An aspartate in a short loop between two strands sits at the center of this site on a glutaredoxin domain-containing protein from Anaerofustis. A helix bearing leucine and lysine lies nearby. The binder is a nanobody, numbered sequentially along its chain rather than by an antibody scheme. All structures and outcomes here are computed, not measured, and real binding may differ.

Target sequence: MSFKMYGMNSCIDCINAKKLLKEKNINYELIEITEDTTSMKEFLKLRDNLNEFVKVRQRSTIGVPFFVFDDGKMTFDVDEAIEHYKK

Starting nanobody: QVQLQESGGGLVQAGDSLRLSCTTSGSTSSIFATGWFRQAPGEEREFGASILIFDVTLYADSVKGRFTISRDNAKNTVYLQMNSLKAEDTAVYYCAAIDYSSSRRRSRFSYWGQGTQVTVSS

Predicted starting complex, target first:
Amino acid sequence: MSFKMYGMNSCIDCINAKKLLKEKNINYELIEITEDTTSMKEFLKLRDNLNEFVKVRQRSTIGVPFFVFDDGKMTFDVDEAIEHYKK
Amino acid sequence: QVQLQESGGGLVQAGDSLRLSCTTSGSTSSIFATGWFRQAPGEEREFGASILIFDVTLYADSVKGRFTISRDNAKNTVYLQMNSLKAEDTAVYYCAAIDYSSSRRRSRFSYWGQGTQVTVSS
């Protein structure tokens, strides 16, 4: 099972998620949204259009960390992501 | 409501390239994700690649860098470009889709094609 984590280095929840995933020896693709415009645009397409981000848009928060799995599962919660990975 | 038809399989030599096509029909506006899976004889079906809405792509480690998934919305077609083929890529390749319009955002490929055989001779 493969997944992407959208995150940014200055986000404490992203830092904690990365530490937990490394501790559990879980492989994933990190999309650092502040690294380049391609990564930022990929994230913004999701943030601006998905129903999962309605409250993020309303509250003007960034919406990271965000997890997207190869089977279409999406979540903001690293524990939910870990549970889905192990199934 | 969604029908998938694969095409483009065949017999090729190791090192060759091949492009698979998956044409969708029916309620195509409801598709959240299209993916390619493969199954070798006597093995479980394995994930290869998927393309989600807004062209987010994911790849299994075994094909990353060699396979590219893409979409042409005008043709309702998803492609799998397979480069540097190896004998271990021999399998039946299935196109599958996830329905976006379900009452829940389910992470389950619910629609499947019939499969297309890819055979890579060494």

In the starting model, the nanobody's CDR2 loop reaches from the target's central aspartate, Asp70, across the strands to the helix around Leu46. CDR1 meets target Gly72 and Met74, while CDR3 lies by Asp71 and Lys73. Every mutation is in the nanobody, and each mutant is compared with the parent sequence, meaning the best design up to that point.

Q: What happens with Ser107Arg and Phe109Met, both in CDR3?

A: The mutant ranks lower. Ser107 rests against target Asp71 and Lys73, and Phe109 against Asp71, whereas their replacements only graze the Asp70–Asp71 loop. The arginine forms no salt bridge despite the nearby acids. Looser packing may be the cost, though the two mutations cannot be separated.

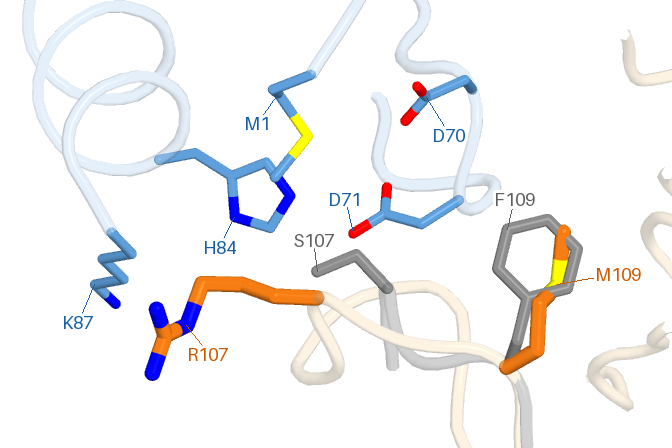
Ser107Arg and Phe109Met near target Asp70, Asp71 and His84, with old side chains in gray, new ones in orange and target residues in blue. Throughout, dashed lines are the polar contacts of just the one model drawn; the discussion ignores those that don't recur across predictions.

Q: How does Ser50Arg in CDR2 fare together with Arg108His in CDR3?

A: It scores far below the parent sequence, and the model cannot place it reliably. Ser50 hydrogen-bonds to the backbone of target Asp70, while Arg108 only brushes Asp71. A long arginine may not fit where a small hydroxyl reaches the main chain.

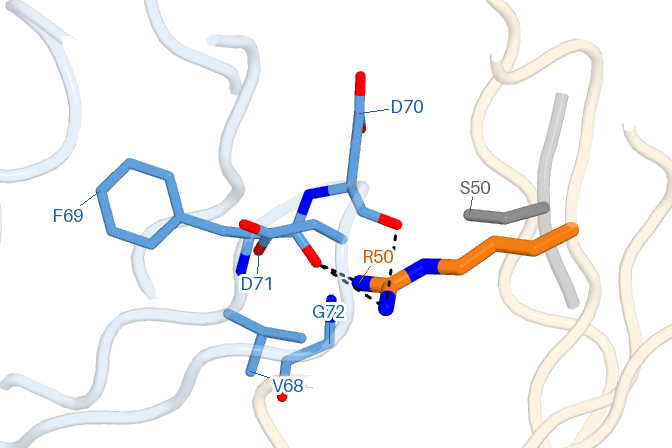
Ser50Arg beside target Phe69, Asp70 and Asp71.

Q: And Thr57Ser in CDR2 with Arg105Leu in CDR3?

A: The calculation strongly disfavors the pair and finds no dependable binding position. Thr57 makes a backbone hydrogen bond to target Lys4, which serine could also make, and Arg105 has no consistent partner. These contacts do not explain the loss.

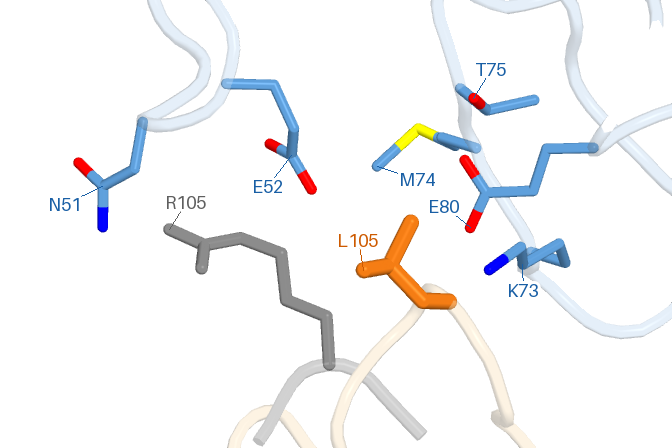
Arg105Leu, overlaid on the parent's pose, near target Glu52, Lys73 and Met74.

Q: What do Val56Ile and Leu58Phe do in CDR2?

A: Together they outperform the parent sequence in silico. Val56 touches target Leu46, and the longer isoleucine also reaches Lys4 and Glu42. Phe58 keeps leucine's contacts with target Phe3, Val68, Phe69 and Asp70 and adds Ser2 and Lys4.

Fuller nonpolar coverage of the strands seems to outweigh two lost links: nanobody Tyr59's backbone hydrogen bond to target Ser2, and nanobody Lys64's salt bridge to target Glu29. Both mutations are carried forward, and the credit stays with the pair.

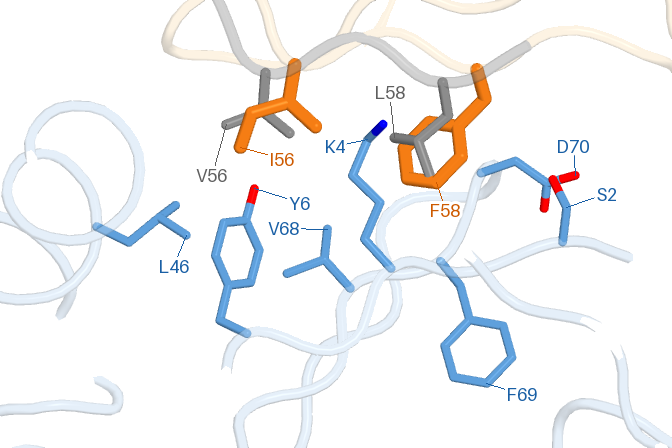
Val56Ile and Leu58Phe with target Lys4, Leu46, Val68, Phe69 and Asp70.

Q: What is the effect of Ser50Tyr alone?

A: Predicted binding is much weaker, with no trustworthy pose. This single mutation replaces the serine that bonds to the backbone of target Asp70. Tyrosine also has a hydroxyl, but holds it beyond a bulky ring, probably too far out for this space.

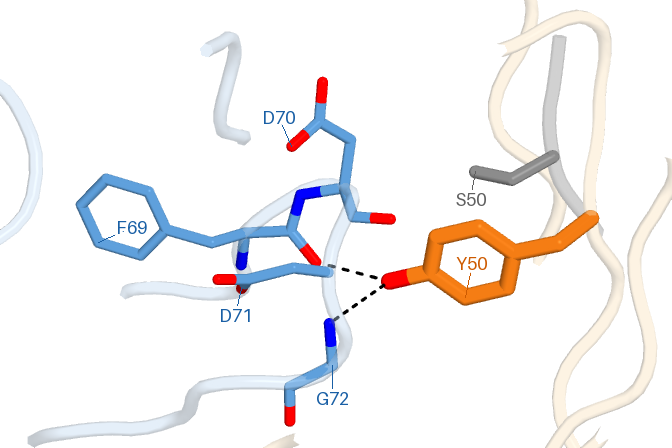
Ser50Tyr next to target Phe69, Asp70, Asp71 and Gly72.

Q: How about Phe54Ile with Phe58Asn, both in CDR2?

A: This mutant ranks far lower, and its placement is uncertain. In the parent sequence, Phe54 covers target Lys45, Leu46, Asn49 and Leu50, while Phe58 covers the strands. Removing both rings likely strips away much of the nonpolar contact, but neither mutation can be blamed alone.

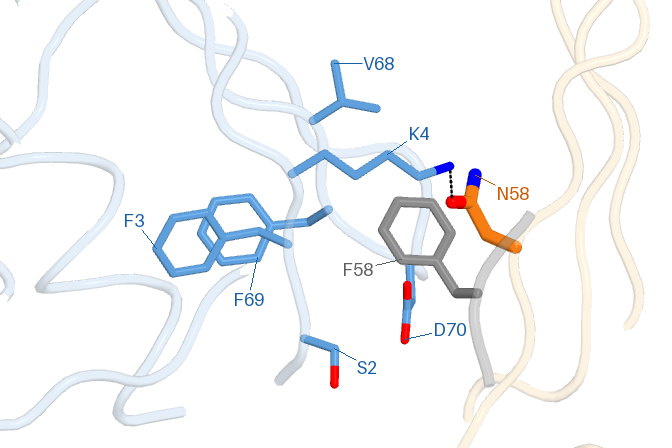
Phe58Asn by target Phe3, Lys4, Val68 and Phe69.

Q: What does Phe58His do by itself?

A: It underperforms by a wide margin in silico. Histidine keeps most of phenylalanine's neighbors and even hydrogen-bonds to the backbone of target Val68. However, it loses target Ser2, and nanobody Ile56 loses target Glu42. The patch appears to prefer a nonpolar ring, and the added bond does not compensate.

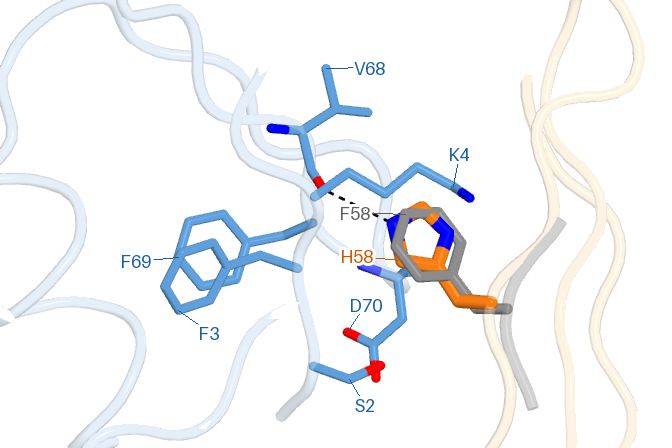
Phe58His among target Phe3, Lys4, Val68, Phe69 and Asp70.

Q: Where does Phe58Lys with Arg108Asn land?

A: It lands far below the parent sequence in the ranking, without a credible docked arrangement. Arg108 has no regular target contact in the parent, so suspicion falls on position 58. Lysine would bring a positive charge to a largely nonpolar patch, close to the target's own Lys4.

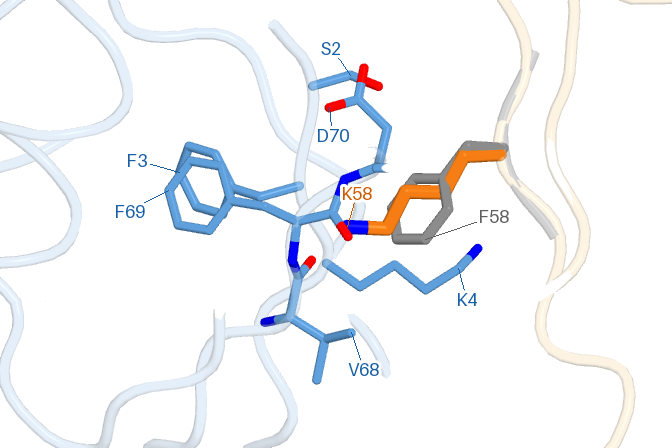
Phe58Lys, overlaid on the parent's pose, near target Lys4, Val68 and Asp70.

Q: What follows from Ser107Gly in CDR3?

A: Predicted binding is stronger, and the mutant becomes the parent sequence. Ser107 has by now no stable target contact, while glycine lightly touches Asp71, Lys73 and His84. Nearby, nanobody Arg105 gains a backbone hydrogen bond to target Lys73. Glycine's flexibility and lack of a side chain may let the loop settle closer. The new parent also shows a salt bridge from nanobody Arg104 to target Glu52.

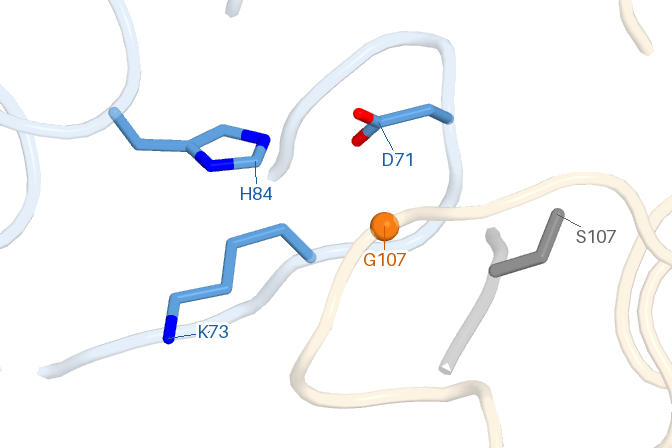
Ser107Gly with target Asp71, Lys73 and His84, the old binder overlaid on the new pose.

Q: How is Phe32Tyr in CDR1 received?

A: The calculation disfavors it. Phe32 lies against target Gly72 and Met74, but tyrosine keeps only Gly72. The CDR3 links to target Glu52 and Lys73 also disappear. The added hydroxyl may suit the methionine's nonpolar surface poorly and shift the ring.

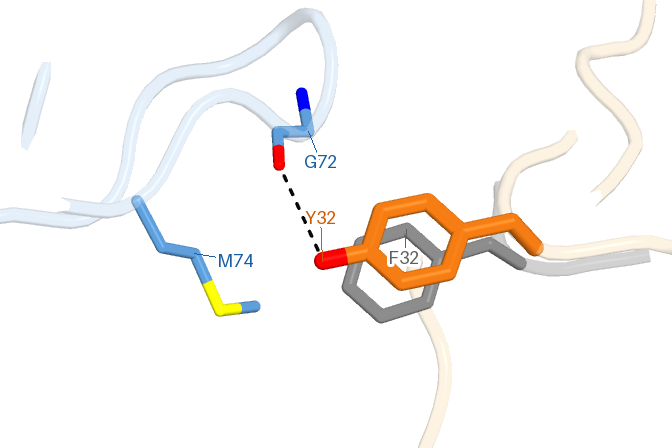
Phe32Tyr beside target Gly72 and Met74.

Q: What comes of Ile56Leu plus Gly107Asp?

A: The mutant scores below the parent sequence. Leucine retains target Glu42 and Leu46 but loses Lys4, suggesting that branching matters. Aspartate meets target Lys73 and His84 without forming a salt bridge, and nanobody Arg104 and Arg105 lose their polar links. Either mutation could be responsible.

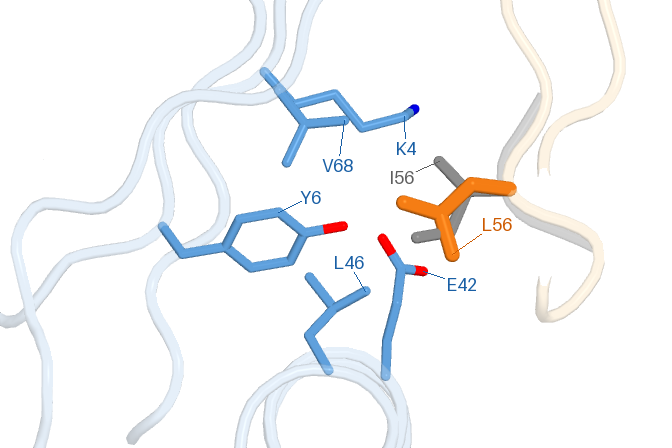
Ile56Leu near target Lys4, Tyr6, Glu42 and Leu46.

Q: How does Ser50Arg behave when paired with Phe109Tyr?

A: It ranks far lower. Arginine keeps the hydrogen bond to the backbone of target Asp70 and leans against that residue, but nanobody Phe47 loses its own contact there. Tyr109 gives up phenylalanine's contact with target Asp71, as does nanobody Ile98, and nanobody Phe54 slips off target Lys45. The added bulk may pry the surfaces apart.

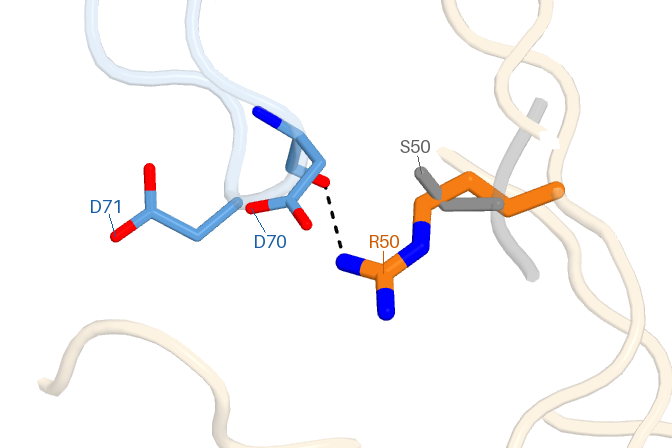
Ser50Arg with target Asp70 and Asp71.

Q: What about Ile53Val in CDR2 and Arg104Lys in CDR3?

A: The mutant scores about level with the parent sequence, which is retained. Either side chain at 53 only skims target Leu50. Lysine drops arginine's salt bridge to target Glu52, and nanobody Arg105's bond to target Lys73 goes too. These links thus seem dispensable here, so their loss alone may not explain other outcomes.

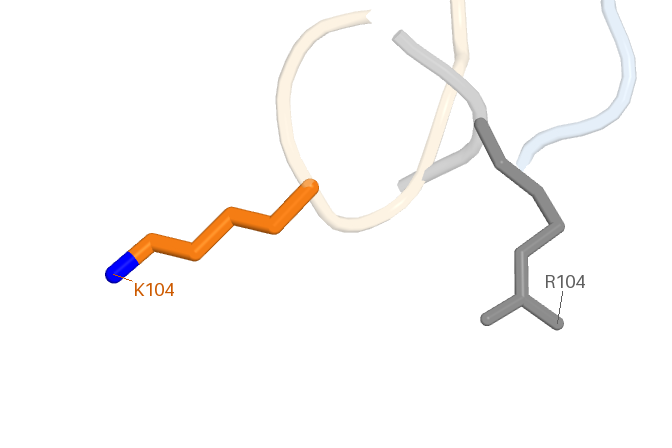
Arg104Lys, the old binder overlaid on the new pose, with no target residue close enough to draw.

Q: What happens when Arg104Gln accompanies Gly107His?

A: Predicted binding is weaker. Glutamine loses the salt bridge to target Glu52, and histidine rests on target Lys73 in place of glycine's light touches on Asp71, Lys73 and His84. Since the previous mutant tolerates losing that bridge, the histidine is the likelier cause, though it is not tested alone.

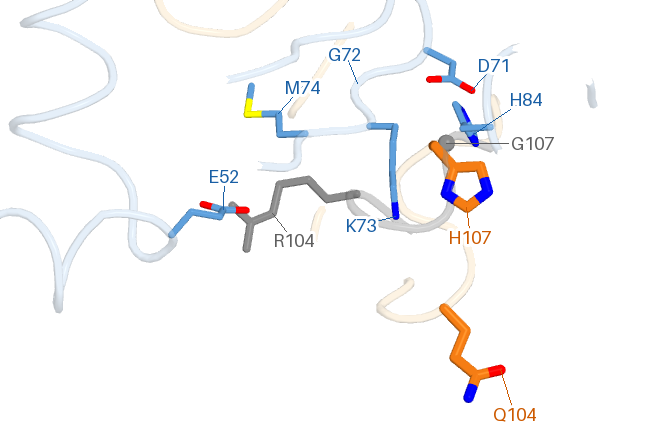
Arg104Gln and Gly107His near target Glu52, Asp71, Lys73 and His84.

Q: How do Leu52Phe in CDR2 and Gly107Tyr perform?

A: They underperform badly in silico. Phe52 adds target Asp70 to leucine's contact with Gly72, and Tyr107 lies against target Gly72 and Lys73. Meanwhile, nanobody Phe32 loses Gly72, Phe47 loses Asp70, and Ser50 loses its hydrogen bond. The new rings appear to crowd out established contacts around the target's loop.

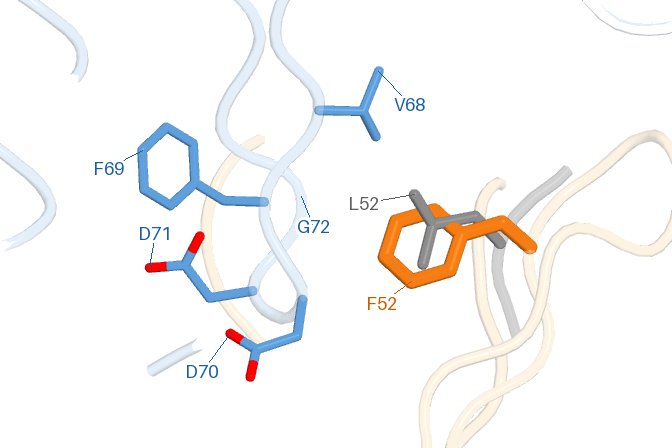
Leu52Phe beside target Asp70, Asp71 and Gly72.

Q: What is the result of Ser50Asn with Ile56Met?

A: The pair is heavily disfavored by the calculation. Asparagine preserves the hydrogen bond to the backbone of target Asp70, while methionine keeps Leu46 but loses Lys4 and Glu42. Keeping that bond is evidently not enough. Extra size at 50, poorer packing at 56, or both may account for the drop.

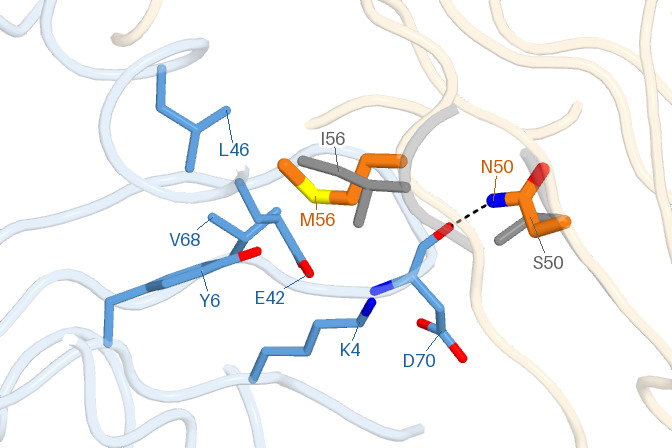
Ser50Asn and Ile56Met with target Lys4, Glu42, Leu46 and Asp70.

Q: And Phe58Trp combined with Gly107Asn?

A: The mutant scores far below the parent sequence, and the model settles on no reliable complex. Tryptophan may be too large for phenylalanine's place by target Phe3, Lys4, Val68, Phe69 and Asp70. Asparagine also adds a side chain where glycine approaches target Lys73, so the cause is unresolved.

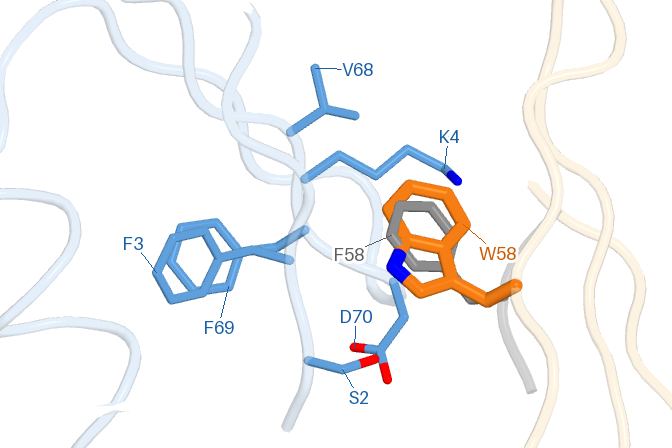
Phe58Trp near target Phe3, Lys4, Val68 and Phe69.

Q: What does Arg106Glu do in CDR3?

A: The ranking is essentially unchanged, and the parent sequence stays. Arginine and glutamate both make only glancing contact with target His84. Tolerance of a charge reversal suggests that this side chain faces mostly solvent.

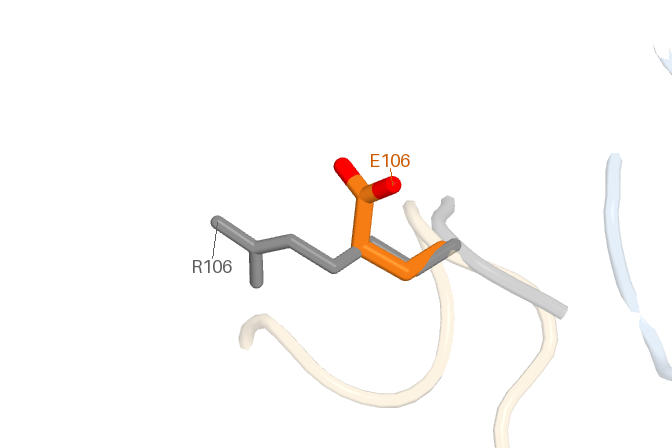
Arg106Glu, with no target residue near enough to be shown.

The best design overall carries Val56Ile, Leu58Phe and Ser107Gly. It ranks far above the starting nanobody, although its predicted interface is only moderately confident.

Final nanobody: QVQLQESGGGLVQAGDSLRLSCTTSGSTSSIFATGWFRQAPGEEREFGASILIFDITFYADSVKGRFTISRDNAKNTVYLQMNSLKAEDTAVYYCAAIDYSSSRRRGRFSYWGQGTQVTVSS

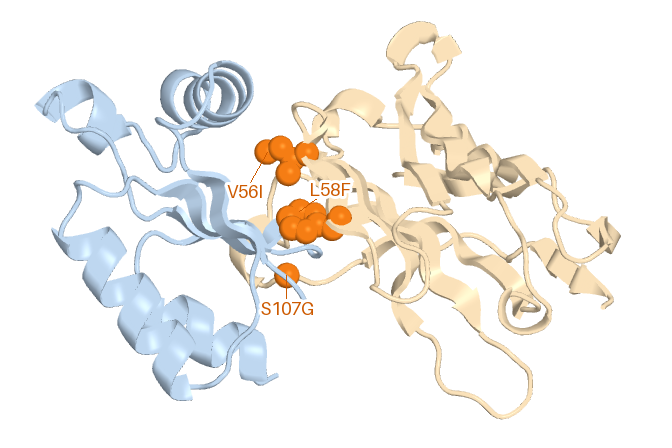
The final complex, with the target pale blue, the nanobody pale orange and the side chains that differ from the start as orange spheres.

Q: What does this target want from a binder?

A: The predictions favor a nonpolar CDR2 surface spanning the target's strands and helix. That means phenylalanine at nanobody position 58 over target Val68 and Phe69, isoleucine at 56 between target Lys4 and Leu46, and the retained Phe54 along the helix. Nanobody Thr57 adds a backbone hydrogen bond to target Lys4.

Around the target's Asp70 loop, they favor a small serine at 50 bonding to the backbone, with nanobody Phe47, Leu52, Ile98 and Phe109 left in place. Phenylalanine is preferred over tyrosine at 32, against target Met74, and glycine is favored at 107, beside target Lys73.

The calculation argues against larger residues at 50, polar or oversized ones at 58, and restoring a side chain at 107, though much of this evidence comes from paired mutations. The nanobody's charge at 106 and its salt bridge from 104 appear to matter less than a close, uncrowded fit.